# Side-chain replacements in a minibinder for ribonuclease HII

The target is ribonuclease HII from Bacillota.

Target sequence: MKQNTDVQSLLTYEKYYLEKGCRYICGVDEVGRGPLAGPVTVCAVIMDLDKLVSGVNDSKKLTAKKREALYDKIIASAIDYKIVSLDNDVIDRINILAATKEAMKQAVCGLKVKPDVVLVDAVKLEIPYSVHSIIHGDALSYSIGAASILAKVYRDRLMDDYDKIFPEYGFSSNKGYGSAKHIAALKEFGPTPIHRKTFIKNFCSEE

Starting binder sequence: MTEEEYQREARLAARRQILAMQIRHELKSLGDSPEDRAEKRRLRRQLARYERQNRPARRRMRAYLASR

Predicted starting complex, target first:
């Protein structure tokens, strides 16, 4: 089934690097590049490969409740991890790609345990570590999958909190993405301080 | 309340929510030693302060939006 068997099928890259003598294998992933509001969030995580967490890899297939349960289990199993969010003001200043890469650099460089190799999902990353960029890495690497779950849960919680402050925009449902409700609220109420001004120019002019 | 005051209140409320999230994250890393228990109590007091500040701010912001 998809539990222990799914985890073992996701260890190809990790086993390769373990056989090369690496000990600390770091997975990196981001969430929140596309939204009109809120931060981009990145996680860097070094998982303990002797303490595998069942269910990692299914982040896109998981209910919010199951993702929350995995969040705590991943943190309990991790040798080290770091979550970095860069807010909409940074994104507007340096653009989304540069902000994503900066958050990834800060997350990896902020680890207390120094990685031997960094596995990242489809991003060319310039940092003072060995980097392996893996196309579809969240589907292929246990470490990247763990990072994706941590980043997703963390950002979703922040967007739920913002929904309590700005309930008109549907943030608890759309997570800042440009749903029909979100765009209608932008036209009616204008942007909030957490909106990415450079992303919303075509929907309203707020200054 | 003016539009400028609304925007200022909204920015402060959003900032307090980011700080509250950081505190909730830090609380997960603390254990049960006497030092960690003391730090948990300090962080929980700070978290409660942010919630107390945000509650009336949200009420004022909602009232302003309903009136304009």
């Amino acid at each position: 089934m998809k539990q222990n068997t799914d985890v073992q099928s996701l260890l190809t890259y990790e086993k390769y690097y373990l056989e090369k003598g690496c000990r600390y294998i770091c997975g990196v992933d981001e969430v929140g590049r596309g939204p009109l509001a809120g931060p981009v969030t990145v996680c860097a995580v070094i998982m303990d490969l002797d303490k595998l967490v069942s269910g990692v890899n299914d982040s896109k297939k998981l209910t919010a409740k199951k993702r929350e349960a995995l969040y705590d289990k991943i943190i309990a199993s991790a040798i080290d991890y770091k979550i970095v969010s860069l807010d909409n003001d940074v994104i507007d200043r340096i653009n989304i790609l540069a902000a994503t890469k900066e958050a990834m650099k800060q997350a990896v460089c902020g680890l207390k345990v120094k990685p031997d190799v960094v596995l990242v999902d489809a991003v060319k990353l310039e940092i003072p570590y060995s980097v392996h960029s893996i196309i579809h890495g969240d589907a292929l690497s246990y470490s990247i999958g763990a990072a994706s779950i941590l980043a997703k849960v963390y950002r979703d919680r922040l967007m739920d909190d913002y929904d309590k402050i700005f309930p008109e925009y549907g943030f608890s449902s759309n997570k800042g993405y440009g749903s029909a409700k979100h765009i209608a609220a932008l036209k009616e109420f204008g942007p909030t301080p957490i909106h990415r001004k450079t992303f919303i120019k075509n929907f309203c002019s707020e200054e | 309340m003016t539009e400028e005051e609304y925007q200022r209140e909204a920015r402060l409320a959003a900032r307090r929510q980011i700080l509250a999230m950081q505190i909730r994250h830090e609380l997960k890393s603390l254990g049960d030693s006497p030092e960690d228990r003391a730090e948990k109590r300090r962080l929980r007091r700070q978290l409660a302060r942010y919630e107390r500040q945000n509650r009336p701010a949200r009420r004022r912001m909602r009232a302003y939006l309903a009136s304009r």

All structures and outcomes described here are model predictions, and none has been tested by experiment.

## The first helix and the target's Tyr154 to Ile165 stretch

Where does the mutant with binder alanine 13 to arginine stand relative to the starting design?

Result: Behind it in predicted binding. Ala13, in the binder's first helix, rests against target Ile165, while the arginine mutant cannot be placed reliably. A long, charged side chain may suit this nonpolar contact poorly. The starting design remains the template, meaning the best design so far, on which each mutant is built.

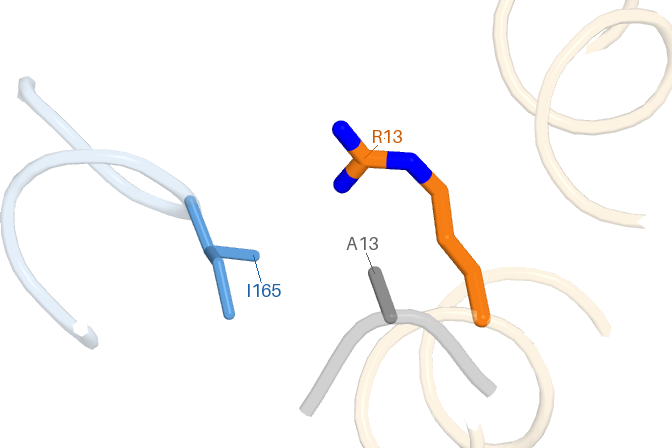
Alanine 13 to arginine beside target Ile165, with the old side chain in gray, the new one in orange and the target in blue. Each close-up shows one of several predicted models, with close polar atoms joined by dashes; the text goes by what most predictions agree on, which may be fewer bonds.

After glutamine 17 to tyrosine, does the binder hold the target more or less avidly?

Result: Apparently neither; predicted binding is about the same. Tyrosine lies against target Asp161 and Ile165, as glutamine does. Binder His25 gains packing with target Tyr71, but binder Arg11, Ala13 and Ile18 lose contacts, so the changes may cancel. The template is kept.

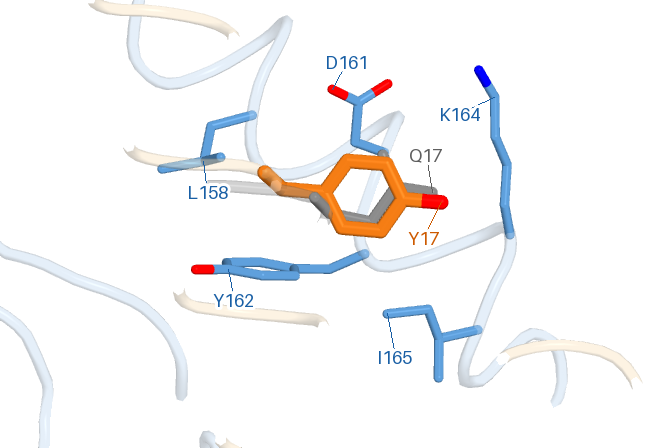
Glutamine 17 to tyrosine, with target Asp161, Tyr162 and Ile165.

How does alanine 10 to glutamate fare compared with the template?

Result: It is predicted to fare worse. Binder Ala10 sits against target Phe166 and Pro193, both in loops, and the mutant has no dependable bound structure. Putting a charge against these nonpolar rings is probably costly, and alanine stays.

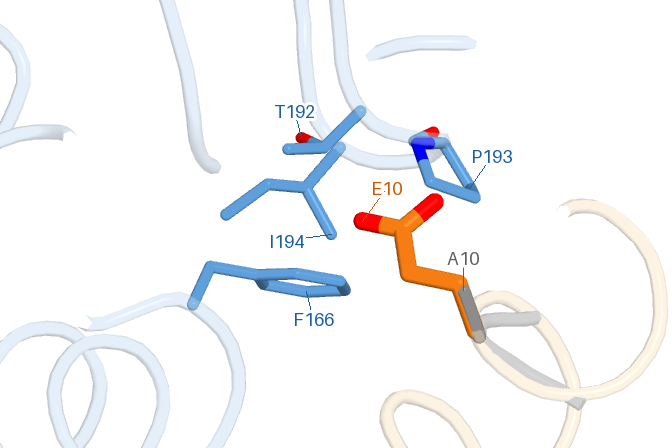
Alanine 10 to glutamate, laid onto the template's pose, with target Phe166 and Pro193.

Where does methionine 21 to phenylalanine leave the binder?

Result: Behind the template, by prediction. Binder Met21 meets Tyr154, Arg157 and Leu158 on a target helix. The mutant's placement is uncertain, but a rigid ring may fit less easily here than flexible methionine, which is retained.

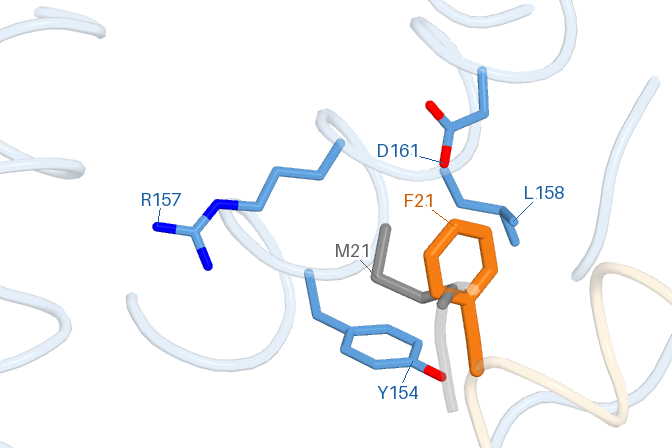
Methionine 21 to phenylalanine, with target Tyr154, Arg157 and Leu158.

Does alanine 10 to arginine make the design bind more or less avidly?

Result: Less avidly, the model suggests. No trustworthy arrangement emerges to replace alanine's contact with target Phe166 and Pro193. Since both charges do poorly here, the position seems to prefer something small and uncharged.

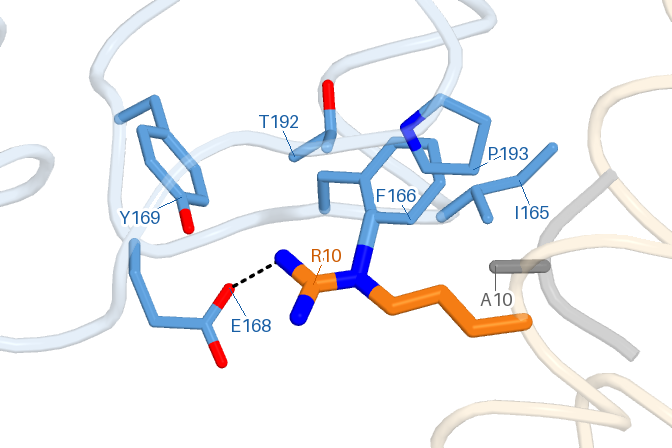
Alanine 10 to arginine, with target Phe166, Glu168 and Pro193.

How does the binder fare with isoleucine 18 to methionine, methionine 21 to lysine and arginine 58 to tyrosine together?

Result: Worse, according to the prediction. In the template, Ile18 touches target Tyr162, Met21 lies by target Leu158, and Arg58 reaches from the second helix to target Lys164 and Ile165. The mutant's contacts are unresolved. Lysine may be too polar for methionine's place, but no single replacement can be blamed, and none is kept.

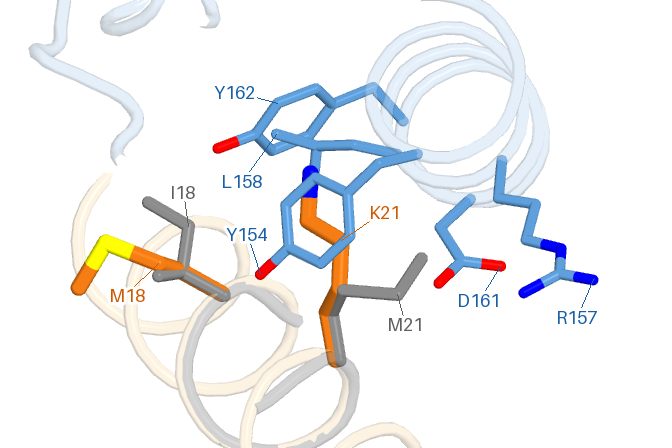
Methionine 21 to lysine and isoleucine 18 to methionine, overlaid on the template's pose, with target Tyr154, Leu158 and Tyr162.

## The target's loops and the surface around Tyr162

Where does a mutant combining tyrosine 6 to histidine, alanine 10 to tyrosine and arginine 58 to tryptophan stand?

Result: Behind the template in computed binding, so it is set aside. Binder Tyr6 only grazes target Phe166, whereas Ala10 packs against that ring and Arg58 against target Lys164 and Ile165. The larger side chains could crowd this area, although the model cannot settle how the mutant sits and the effects are not separable.

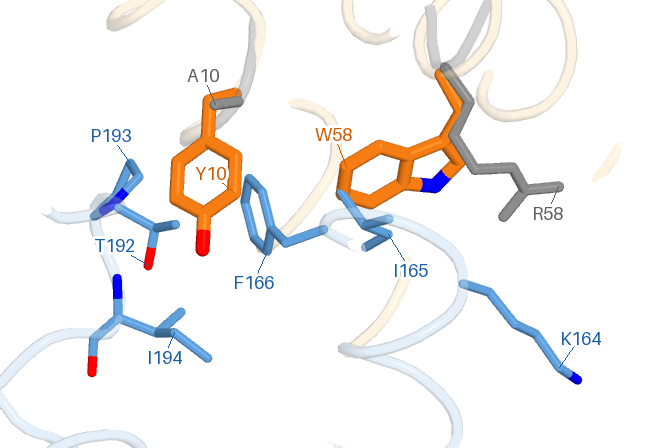
Alanine 10 to tyrosine and arginine 58 to tryptophan, overlaid on the template's pose, with target Ile165, Phe166 and Pro193.

After isoleucine 18 to phenylalanine, does the design bind more or less avidly?

Result: Much more avidly, the model predicts. Isoleucine touches target Tyr162, while phenylalanine reaches target Ser85, Asp87 and Leu158. Binder Gln17 picks up contact with Tyr162 as Ala14 loses it, and binder His25 gains target Ile83. The benefit could come from adding the ring or from removing isoleucine. This mutant becomes the template.

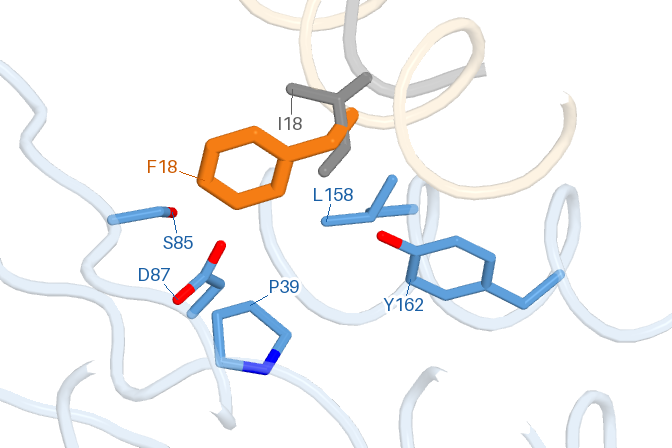
Isoleucine 18 to phenylalanine, with target Ser85, Asp87, Leu158 and Tyr162.

How does alanine 14 to leucine fare against this template?

Result: It is predicted to fare far worse. Binder Ala14 touches target Phe166, and leucine adds target Tyr162, Pro193 and Ile194. However, binder Gln17, Phe18 and His25 lose their respective contacts with target Tyr162, Ser85 and Ile83, and binder Arg24 approaches the similarly charged target Lys164. The extra bulk may shift the whole helix, so local packing comes at a wider cost. Alanine stays.

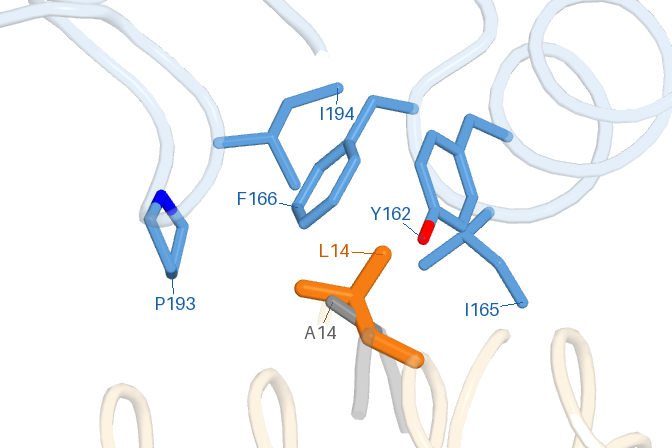
Alanine 14 to leucine, with target Tyr162, Phe166, Pro193 and Ile194.

Where does glutamine 17 to arginine place the binder?

Result: Far behind the template in predicted binding. Glutamine lies against target Tyr162 and Ile165. Arginine keeps Tyr162 and forms a salt bridge with target Asp161, but leaves Ile165 and comes near target Lys164. Repulsion and the cost of shielding a charge from water may outweigh the bridge. The replacement is dropped.

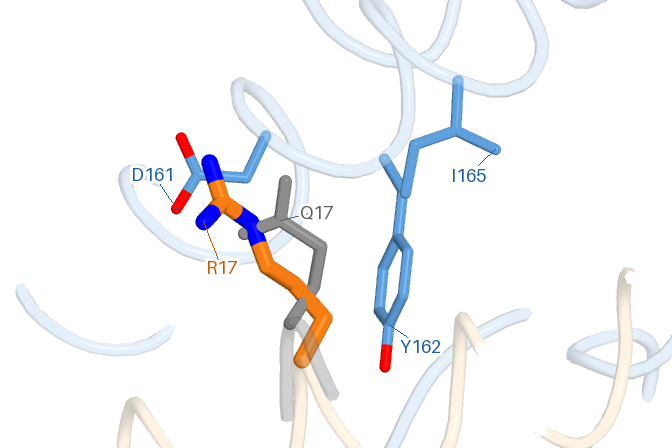
Glutamine 17 to arginine, with target Asp161, Tyr162 and Ile165.

With phenylalanine 18 to serine, is binding more or less avid?

Result: Apparently neither; modelled binding looks unchanged. Serine gives up the ring's packing against target Ser85, Asp87 and Leu158 and merely brushes Leu158 and Tyr162, while binder Ala14 regains Tyr162. This suggests that the earlier gain owes more to removing the beta-branched isoleucine than to adding a ring. The template keeps Phe18.

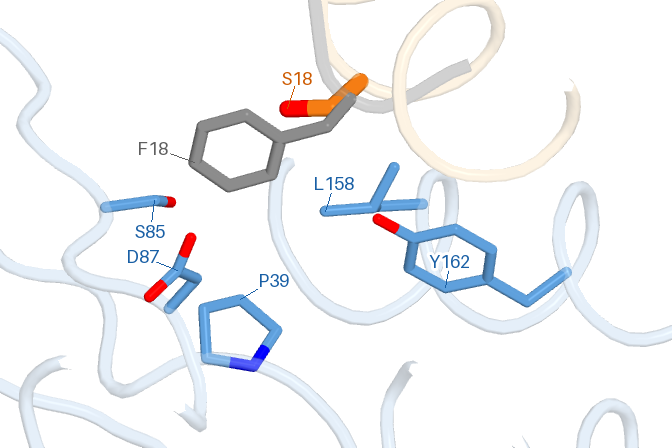
Phenylalanine 18 to serine, with target Ser85, Asp87, Leu158 and Tyr162.

How does glutamine 17 to alanine fare?

Result: Far better, by prediction. Alanine keeps the contact with target Tyr162 and loses the one with Ile165, so contacts alone do not explain the gain. Alanine favors helices and has no polar group to strip of water, either of which might help. This mutant is now the template.

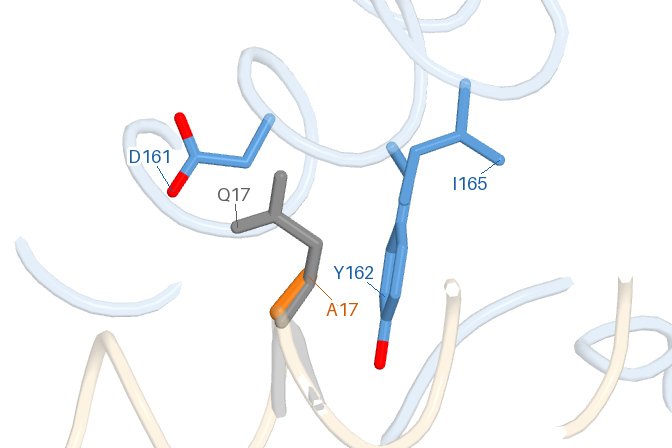
Glutamine 17 to alanine, with target Asp161, Tyr162 and Ile165.

## Both binder helices, from target Pro193 to Tyr81

Where does the combination of arginine 11 to tyrosine, alanine 17 to phenylalanine and arginine 58 to isoleucine stand?

Result: Level with the template in predicted binding. Tyr11 preserves the contact with target Pro193, and Ile58 those with target Lys164 and Ile165. Phe17 trades target Tyr162 for Asp161 and Ile165, while binder Ala14 and Met61 lose target Phe166. Position 17 seems to have room for a ring, though the replacements may offset one another. The template is unchanged.

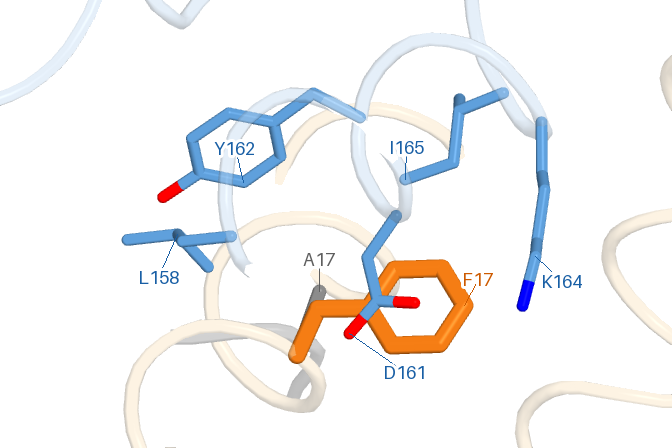
Alanine 17 to phenylalanine, with target Asp161, Tyr162 and Ile165.

After alanine 13 to phenylalanine, phenylalanine 18 to isoleucine and serine 29 to glutamine, does the design bind more or less avidly?

Result: Much less avidly, the computation indicates. In the template, Ala13 meets target Ile165, Phe18 spans target Pro39, Ser85, Asp87 and Leu158, and Ser29 skims target Tyr81. The mutant cannot be positioned with confidence. Earlier mutants cast suspicion on both bulk at 13 and isoleucine at 18, but their shares are unknown. Nothing is carried forward.

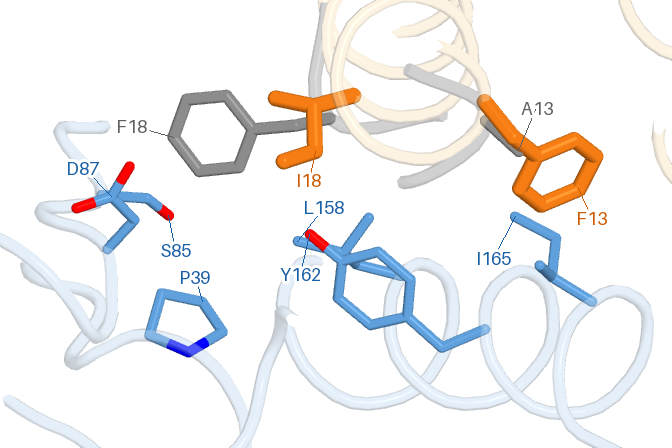
Phenylalanine 18 to isoleucine and alanine 13 to phenylalanine, laid onto the template's pose, with target Ser85, Asp87, Leu158 and Ile165.

How does the binder fare with histidine 25 to aspartate, proline 56 to alanine and arginine 58 to isoleucine?

Result: It is predicted to fare better. His25 hydrogen-bonds to target Tyr71 and lies against Tyr81, Ile83 and Tyr154; aspartate instead hydrogen-bonds to Tyr81 and keeps Tyr154. Ile58 retains target Ile165 but not Lys164, and binder Phe18 loses target Pro39 and Leu158. Neither residue at 56 makes lasting contact with the target, though removing proline may steady the second helix. The credit cannot be divided, and all three replacements enter the template.

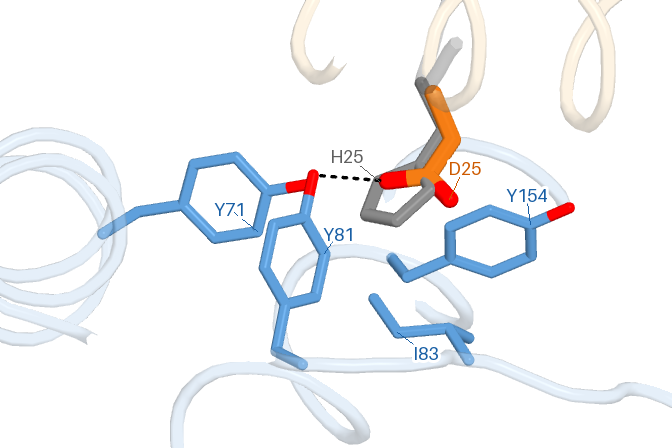
Histidine 25 to aspartate, with target Tyr71, Tyr81, Ile83 and Tyr154.

Where does the mutant with alanine 17 to glutamine, methionine 21 to valine and lysine 28 to proline stand?

Result: Behind the template in modelled binding. Gln17 keeps target Tyr162 and adds contacts that include a hydrogen bond to target Asp161. However, Val21 no longer reaches target Arg157, and Pro28 loses lysine's salt bridge to target Asp72 and its packing against Tyr71. Proline may also distort the helix. Any of the three could contribute, and none is adopted.

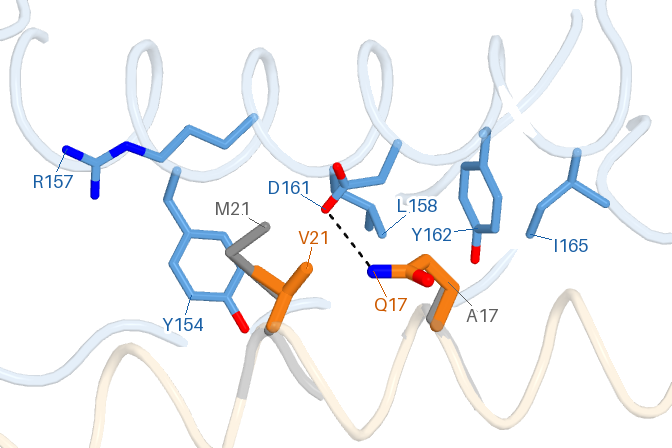
Alanine 17 to glutamine and methionine 21 to valine, with target Tyr154, Arg157, Asp161 and Tyr162.

## The interface as a whole

The best design carries Ala17, Phe18, Asp25, Ala56 and Ile58, and is predicted to bind far better than the starting one.

Final binder sequence: MTEEEYQREARLAARRAFLAMQIRDELKSLGDSPEDRAEKRRLRRQLARYERQNRAAIRRMRAYLASR

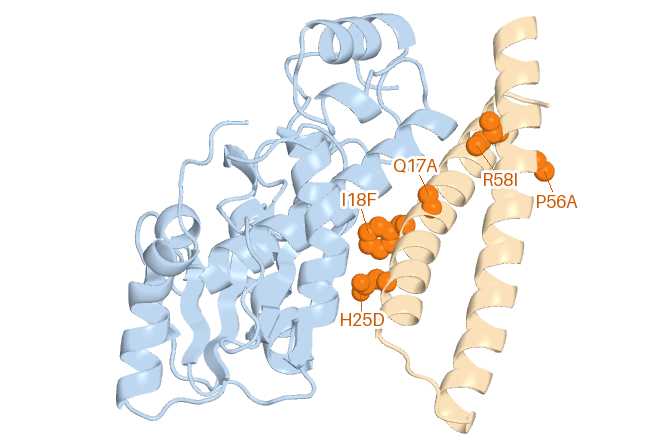
The final complex, with the target in pale blue, the binder in pale orange and the side chains that differ from the start as orange spheres.

The predictions favor a first helix that presents small residues at 10, 13 and 14 to target Ile165, Phe166 and Pro193, and flexible Met21 to target Tyr154, Arg157 and Leu158. At 17 they favor alanine over glutamine or arginine. At 18, phenylalanine and serine serve about equally.

Polar contacts complete the modelled interface: binder Arg15, Arg24 and Lys28 pair with target Asp87, Asp161 and Asp72, respectively, and binder Asp25 hydrogen-bonds to target Tyr81. From the second helix, nonpolar Ile58 and Met61 cover target Ile165. Asp25, Ala56 and Ile58 are supported only as a group.

The predictions argue against charged residues at 10, arginine at 13 or 17, leucine at 14, isoleucine at 18 and phenylalanine at 21. Less certainly, since they appear only in combinations, lysine or valine at 21 and proline at 28 are also worth avoiding.